Substitutions in a nanobody against an EthD domain-containing protein

The target is an EthD domain-containing protein from Alphaproteobacteria: MFKAVCLLKRRPGMSFEEFVEYYETNHRKLGEKWLNGPTRYVRRYLHPVNNPVSGETPELDYDVLTEMWFETREAFDVAMAALSRPEAAQEILEDEVKLFDRSKISLCWIEERESDLR

The starting nanobody, numbered sequentially along its chain, is: EVQLVESGGGLVQPGGSLRLSCVGSGRGFSNLSVGWYRQAPGQEPEFLARISYALITDYADSVKGRFTISRDLAKSTVYLQMDYLKPEDTAVYYCNAVMVMIALDAWGQGTQVTVSS

Predicted complex (target, then binder):
């Protein structure tokens, strides 16, 4: 299983609630339309916890972790190539401007070390 | 910042060949999908070919079999080999680099290709 994650922040001037609504009603559908062959496509929205020592709720660097899972690295590579095709790239890139702070987008893959709790 | 510089355009007779180069600068160029477009006067830009960081290629039907895209990751360069050129291939050719998931969309300045007897 190959697990990719985008770390994403809403654009300046957008509330968290507006961000979630736009992502789930518009951008999610573009991901479902163009992303080729994921086994999971998940948006994990982050809600910071108030710090009882400082009395403040921190402003996180990211609002959402968008995970895309694939059976293999090769399937991920094929999906990324498909996203870069003109019609897919144009539609997705145009929508990203409406939703994300482009200076704060990060992409990584996940290496897991799982404990045995049996 | 990613910057792209095209070269290799020029005047060629019908049936001839040209090889275009797109040299990328900036960190992470090797992670980008790089492609070629062309635009003739009064026309919409036309997609020609694209090569991913994993060397996966995609071609427009109009150029399949005549154009070949390739990539030298060590030299940060993407090539478009154009064979059996026709007067209809006359256009300005543009290199484009994208990484959709990070909203990156960079373009070169273009290089003129003229196919004329």
């Amino acid at each position: 299983m190959f697990k990719a994650v985008c770390l994403l922040k809403r654009r300046p001037g957008m509330s968290f609630e507006e961000f979630v609504e736009y992502y789930e009603t518009n951008h999610r559908k573009l991901g479902e339309k163009w992303l080729n062959g994921p086994t999971r496509y998940v948006r994990r929205y982050l809600h910071p916890v108030n710090n009882p020592v400082s009395g403040e709720t921190p402003e996180l660097d990211y609002d959402v972790l968008t995970e895309m899972w694939f059976e293999t690295r090769e399937a991920f590579d094929v999906a990324m190539a498909a996203l870069s095709r003109p019609e897919a790239a144009q539609e997705i890139l145009e929508d990203e401007v409406k939703l994300f702070d482009r200076s704060k987008i990060s992409l990584c893959w996940i290496e897991e070390r799982e404990s045995d709790l049996r | 910042e990613v910057q792209l510089v095209e070269s290799g355009g020029g005047l060629v007779q019908p049936g001839g060949s040209l090889r275009l180069s797109c040299v990328g600068s900036g960190r992470g160029f090797s992670n980008l999908s790089v492609g070629w477009y062309r635009q003739a006067p009064g026309q919409e830009p036309e997609f020609l070919a694209r090569i991913s960081y994993a060397l996966i290629t995609d071609y427009a039907d109009s150029v399949k079999g005549r154009f070949t895209i390739s990539r030298d990751l060590a030299k940060s360069t993407v090539y478009l080999q154009m064979d059996y050129l026709k007067p209809e291939d006359t256009a300005v050719y543009y290199c484009n680099a994208v990484m959709v998931m990070i909203a990156l969309d960079a373009w070169g300045q273009g290089t003129q290709v003229t196919v004329s007897s």

Every structure and effect on binding described here is computed, not measured.

Step 1 makes two CDR2 substitutions, Y to L at position 53 and A to Y at position 54, and the predicted loss is large. In the template, the starting design, Y53 hydrogen-bonds to target D77 and touches M80, while A54 also rests against D77. Leucine has no hydroxyl and tyrosine may crowd position 54, but the variant cannot be placed reliably, so both ideas are inferences.

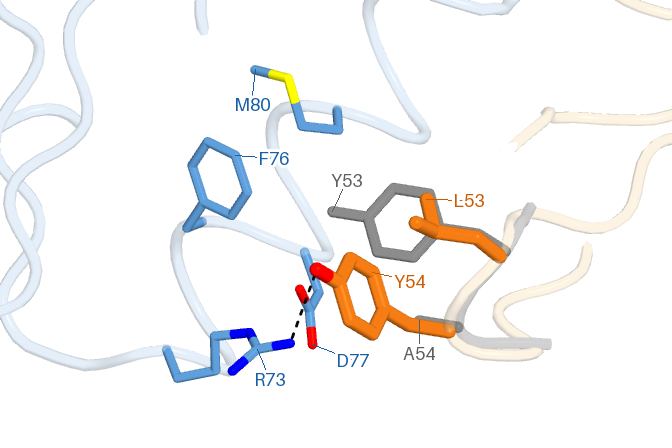
Y to L at position 53 and A to Y at position 54 near target D77 and M80, with old side chains gray, new ones orange and target residues blue. Only one of the repeated predictions is pictured each time, with dashes for its possible hydrogen bonds; the text follows the consensus of the predictions, so the two can differ.

Step 2 combines S to Y at position 52 with V to L at position 100 in CDR3. It ranks far lower. Binder S52 sits against target A81, and V100 against A89 and I92. Both replacements are bigger and may not fit, though no trustworthy complex emerges to check this.

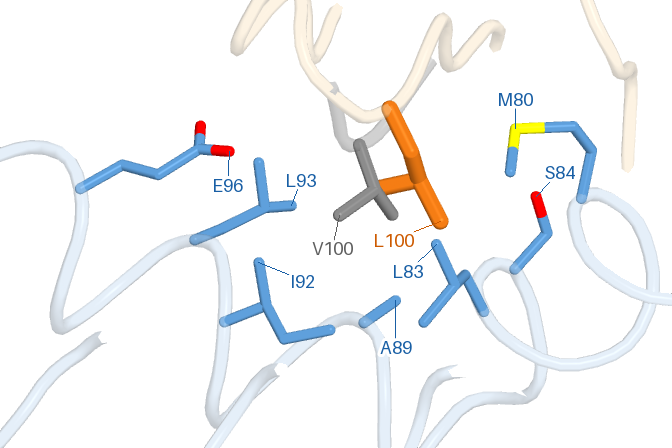
V to L at position 100, with target L83, A89 and I92.

With I to H at position 56 and D to V at position 105, step 3 is expected to be a much weaker binder. Binder I56 covers target D77, V78 and A81, and D105 meets L93. Polar histidine may suit the V78 and A81 surface poorly, but the new binding mode is too uncertain to tell.

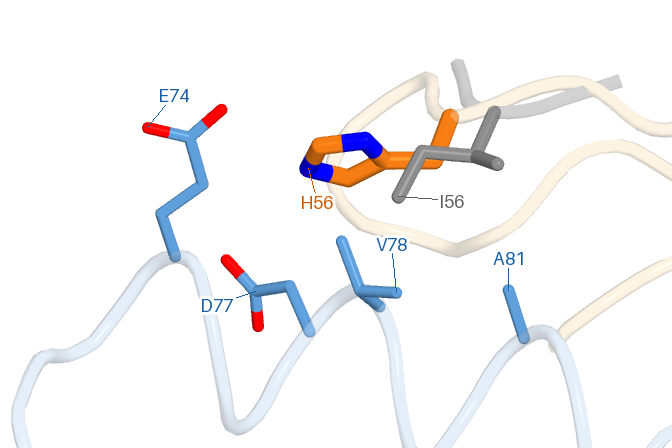
I to H at position 56, beside target D77, V78 and A81.

Step 4 brings D to Q at position 58, V to P at position 100 and L to I at position 104, and the modelled interface deteriorates. Binder Q58 still touches target R85 but lacks aspartate's salt bridge. CDR3 also rearranges its contacts: P100 meets target M80 instead of A89 and I92, I104 reaches I105, and M99 reaches L107. Binder A103 moves from target R102 to L93, which D105 leaves. Proline may be reshaping the loop, although its effect is not isolated.

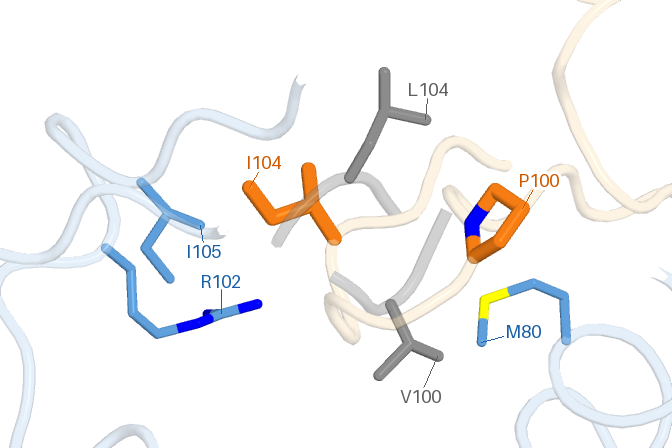
V to P at position 100 and L to I at position 104 near target M80, R102 and I105, with the old binder laid onto the new pose.

Step 5, D to T at position 58 and V to R at position 100, is predicted to destabilize the complex severely. No dependable arrangement is found. Threonine gives up the salt bridge to target R85, and arginine puts a long, charged side chain where valine met nonpolar A89 and I92, plausibly a costly mismatch.

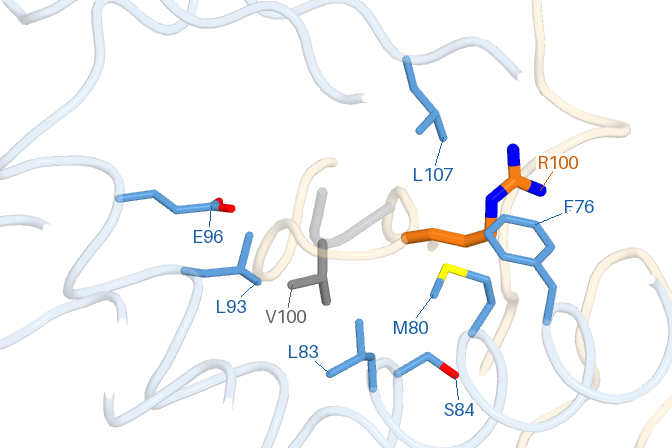
V to R at position 100 among target M80, L83, L93 and E96, with the variant laid onto the earlier pose.

In step 6, R to K at position 50, A to Q at position 54 and D to S at position 105 give a large predicted loss. Binder R50 lies against target S84 and hydrogen-bonds to its backbone. Lysine keeps the charge but may not reproduce that geometry. The docking is unresolved, so the altered residues facing target D77 and L93 could equally be responsible.

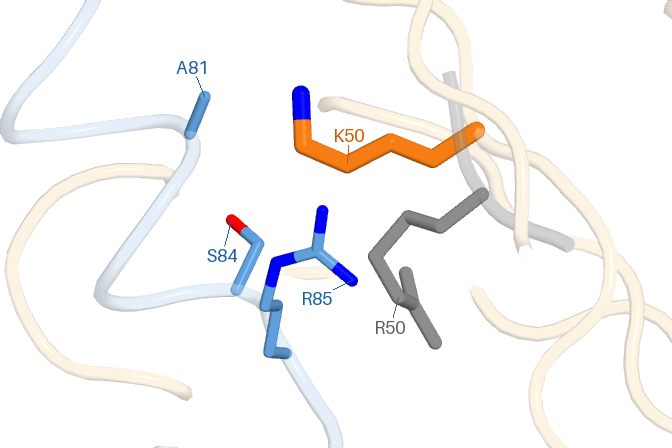
R to K at position 50, near target A81, S84 and R85.

Step 7 pairs R to F at position 50 with S to D at position 52, and ranks lower. Binder F50 spreads across target A81, S84 and R85 but cannot make the backbone hydrogen bond. D52 only grazes A81 and brings a negative charge near target D77. Binder D58 and V98 also lose their close contacts with R85 and S84, respectively. The ring apparently does not make up for all this.

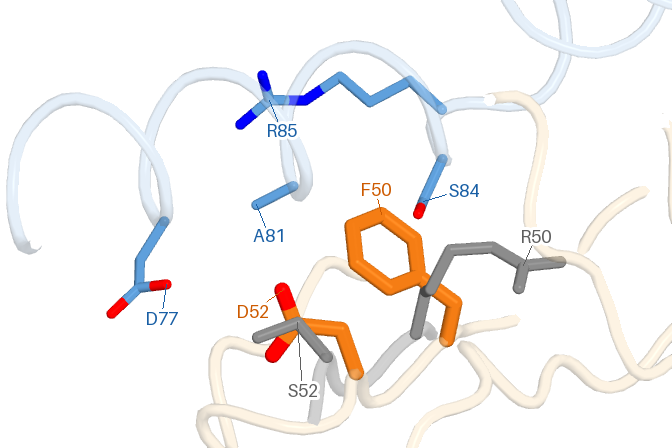
R to F at position 50 and S to D at position 52, facing target D77, A81, S84 and R85.

Step 8 introduces A to F at position 54, V to E at position 98 and L to Y at position 104. The modelled interface deteriorates sharply. A bulky ring replaces the methyl beside target D77, and a charge replaces the valine against S84, while binder L104 had only brushed L93. Crowding or a buried charge could explain it, but the model offers no credible placement.

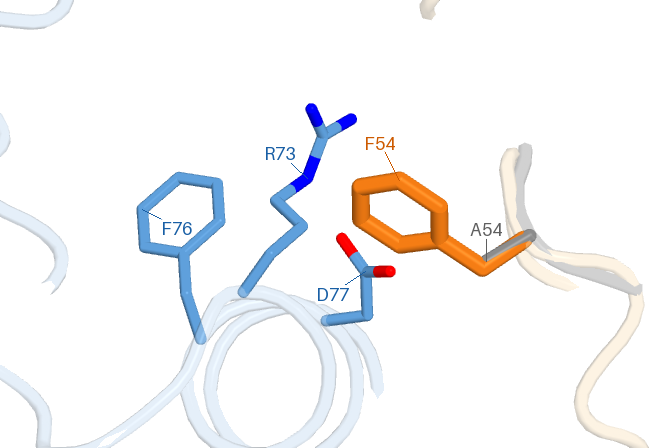
A to F at position 54 near target R73, F76 and D77, with the variant laid onto the earlier pose.

Step 9, D to F at position 58 and I to L at position 102, is expected to be a stronger binder. Binder F58 gives up the salt bridge yet stays against target R85 and adds A81. L102 keeps target I105 and extends to the strand residues S106 and L107, while binder I56 loses D77. Broader nonpolar contact at either site may account for the gain. Both substitutions enter the template.

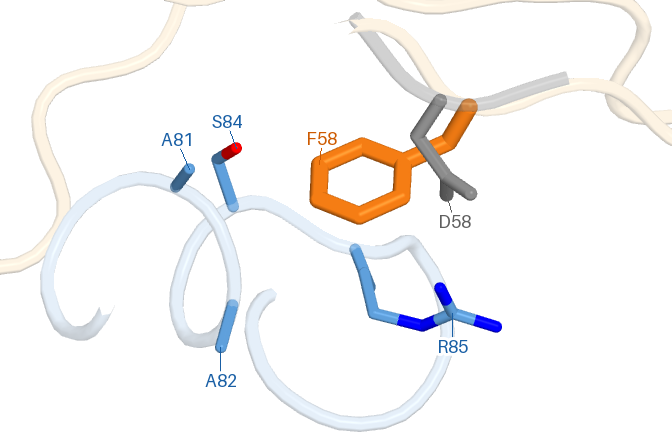
D to F at position 58, beside target A81, S84 and R85.

Step 10 tries F to Y at position 58 and M to F at position 101, for a predicted loss. Binder Y58 keeps target R85 but loses A81. F101 touches the same hydrophobic cluster as methionine, target C6, M68, M80 and L83, and the backbone of binder A103 gains a hydrogen bond to E96. These contacts do not clearly explain the result; a rigid ring may fit the cluster less comfortably.

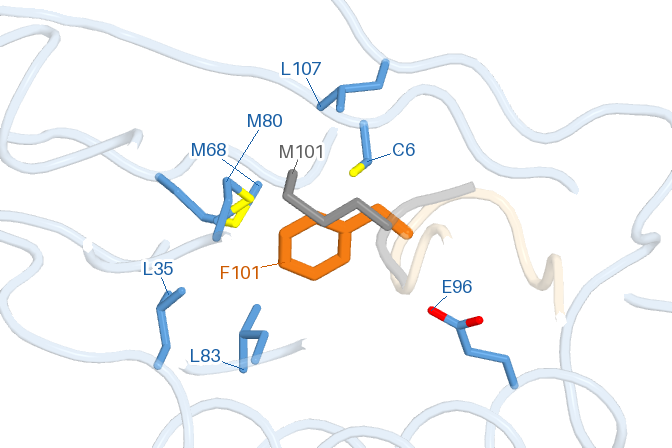
M to F at position 101, among target C6, M68, M80 and L83.

The modelled interface improves in step 11, with S to D at position 33 in CDR1 and M to L at position 101. Binder D33 preserves the hydrogen bond to target S84 and fits more closely against it. L101 retains the hydrophobic cluster and also reaches target L107, although F58 loses A81. Leucine plausibly fills this site well, but shares the credit with aspartate. This variant becomes the template.

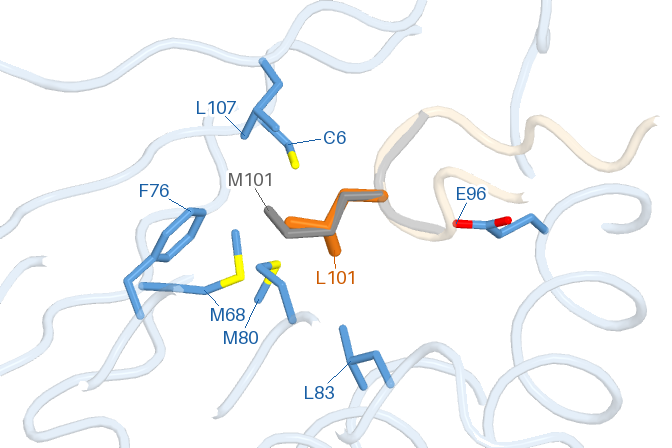
M to L at position 101, surrounded by target C6, M68, M80, L83 and L107.

Step 12 makes Y to N at position 53, L to F at position 102 and D to Y at position 105, and ranks far lower. Asparagine may be too short to bridge target D77 and M80, and the new rings may crowd the I105 to L107 stretch and L93. With the binder's position undetermined, these remain guesses.

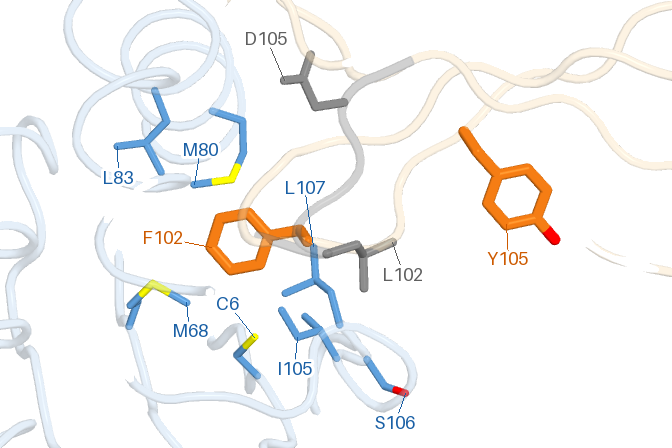
L to F at position 102 and D to Y at position 105, with target I105, S106 and L107.

S to A at position 52 and L to G at position 104, in step 13, are predicted to destabilize the complex greatly, and no reliable structure results. The old contacts say little, since binder S52 only rests on target A81 and L104 skims L93. Glycine may loosen CDR3, or the serine hydroxyl may help shape CDR2.

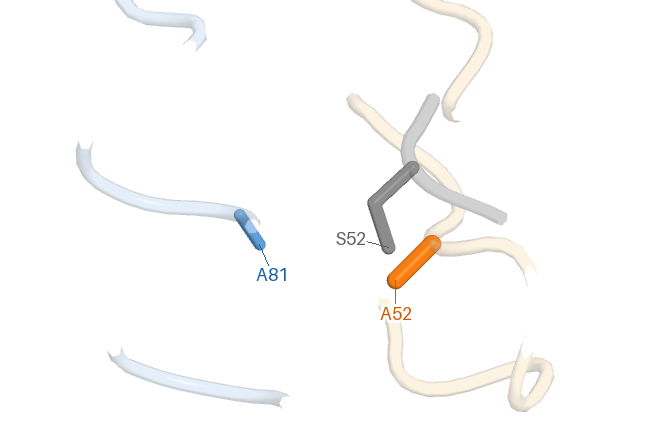
S to A at position 52, opposite target A81.

Step 14 again uses Y to N at position 53, now with A to P at position 103, and is expected to be a far weaker binder. The tyrosine that engaged target D77 and M80 is gone, and proline constrains the backbone where alanine lay against E96 and R102. Either might explain why the model cannot settle on a complex.

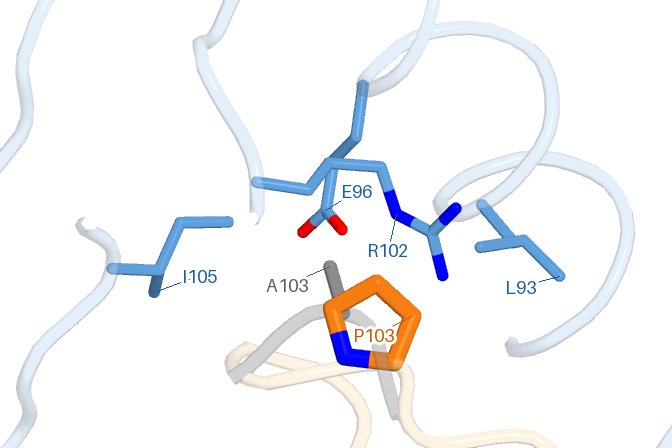
A to P at position 103, near target E96 and R102.

Step 15 combines V to L at position 98, A to S at position 103 and D to E at position 105, giving a predicted gain. Binder S103 keeps alanine's contacts and adds a hydrogen bond to target E96. L98 stays on target S84, E105 stays on L93, and F58 now touches S84 too. A small hydroxyl beside a carboxylate is an attractive explanation, though not tested alone. All three substitutions join the template.

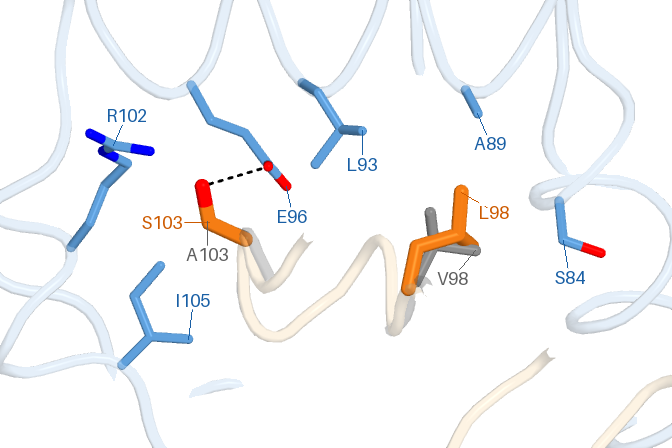
A to S at position 103 and V to L at position 98, with target S84, E96 and R102.

Step 16, with S to T at position 52, F to N at position 58 and L to Y at position 104, ranks about level. Binder T52 keeps target A81, N58 keeps R85 but loses S84, and Y104 is as marginal to L93 as leucine was. Unless the effects cancel, position 58 does not require a ring. The template is unchanged.

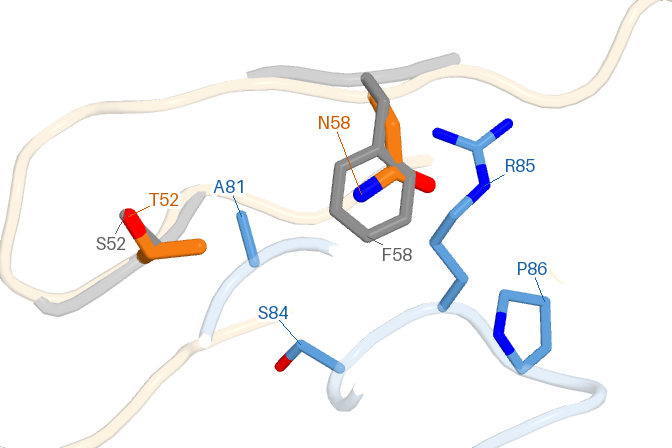
F to N at position 58 and S to T at position 52, near target A81, S84 and R85.

The best design is the step 15 template, which also carries the substitutions from steps 9 and 11. It ranks far higher than the start, and its interface is predicted with confidence: EVQLVESGGGLVQPGGSLRLSCVGSGRGFSNLDVGWYRQAPGQEPEFLARISYALITFYADSVKGRFTISRDLAKSTVYLQMDYLKPEDTAVYYCNALMVLLSLEAWGQGTQVTVSS

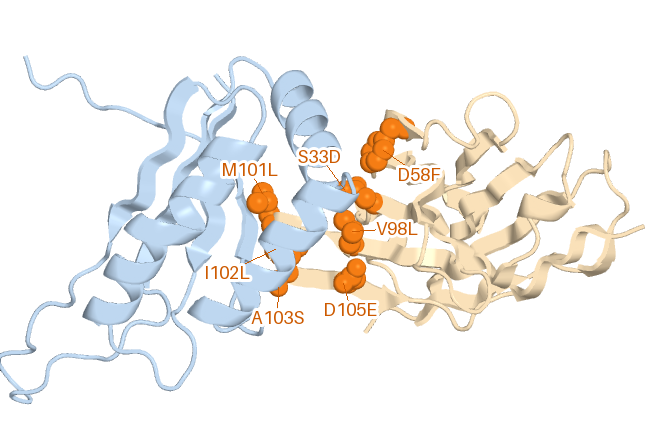
The final complex, target pale blue and binder pale orange, with side chains that differ from the start as orange spheres.

What the predictions favor is aliphatic CDR3 side chains against the target's hydrophobic surface: V100 on L83, A89 and I92, L101 on C6, M68, M80, L83 and L107, and L102 along I105 to L107. Hydrogen bonds flank this core, from binder D33 and R50 to target S84, Y53 to D77, and S103 to E96. Small residues suit binder positions 52 and 54, while I56 covers target V78 and A81, framework F47 meets P86, L98 meets S84 and E105 meets L93. Position 58 touches target R85 without needing a salt bridge.

The predictions disfavor replacing binder R50, Y53 or V100, enlarging A54, putting rings at 101 or 102, and introducing proline or glycine into CDR3. Because every substitution came with others, these are patterns across variants, not effects established for single residues.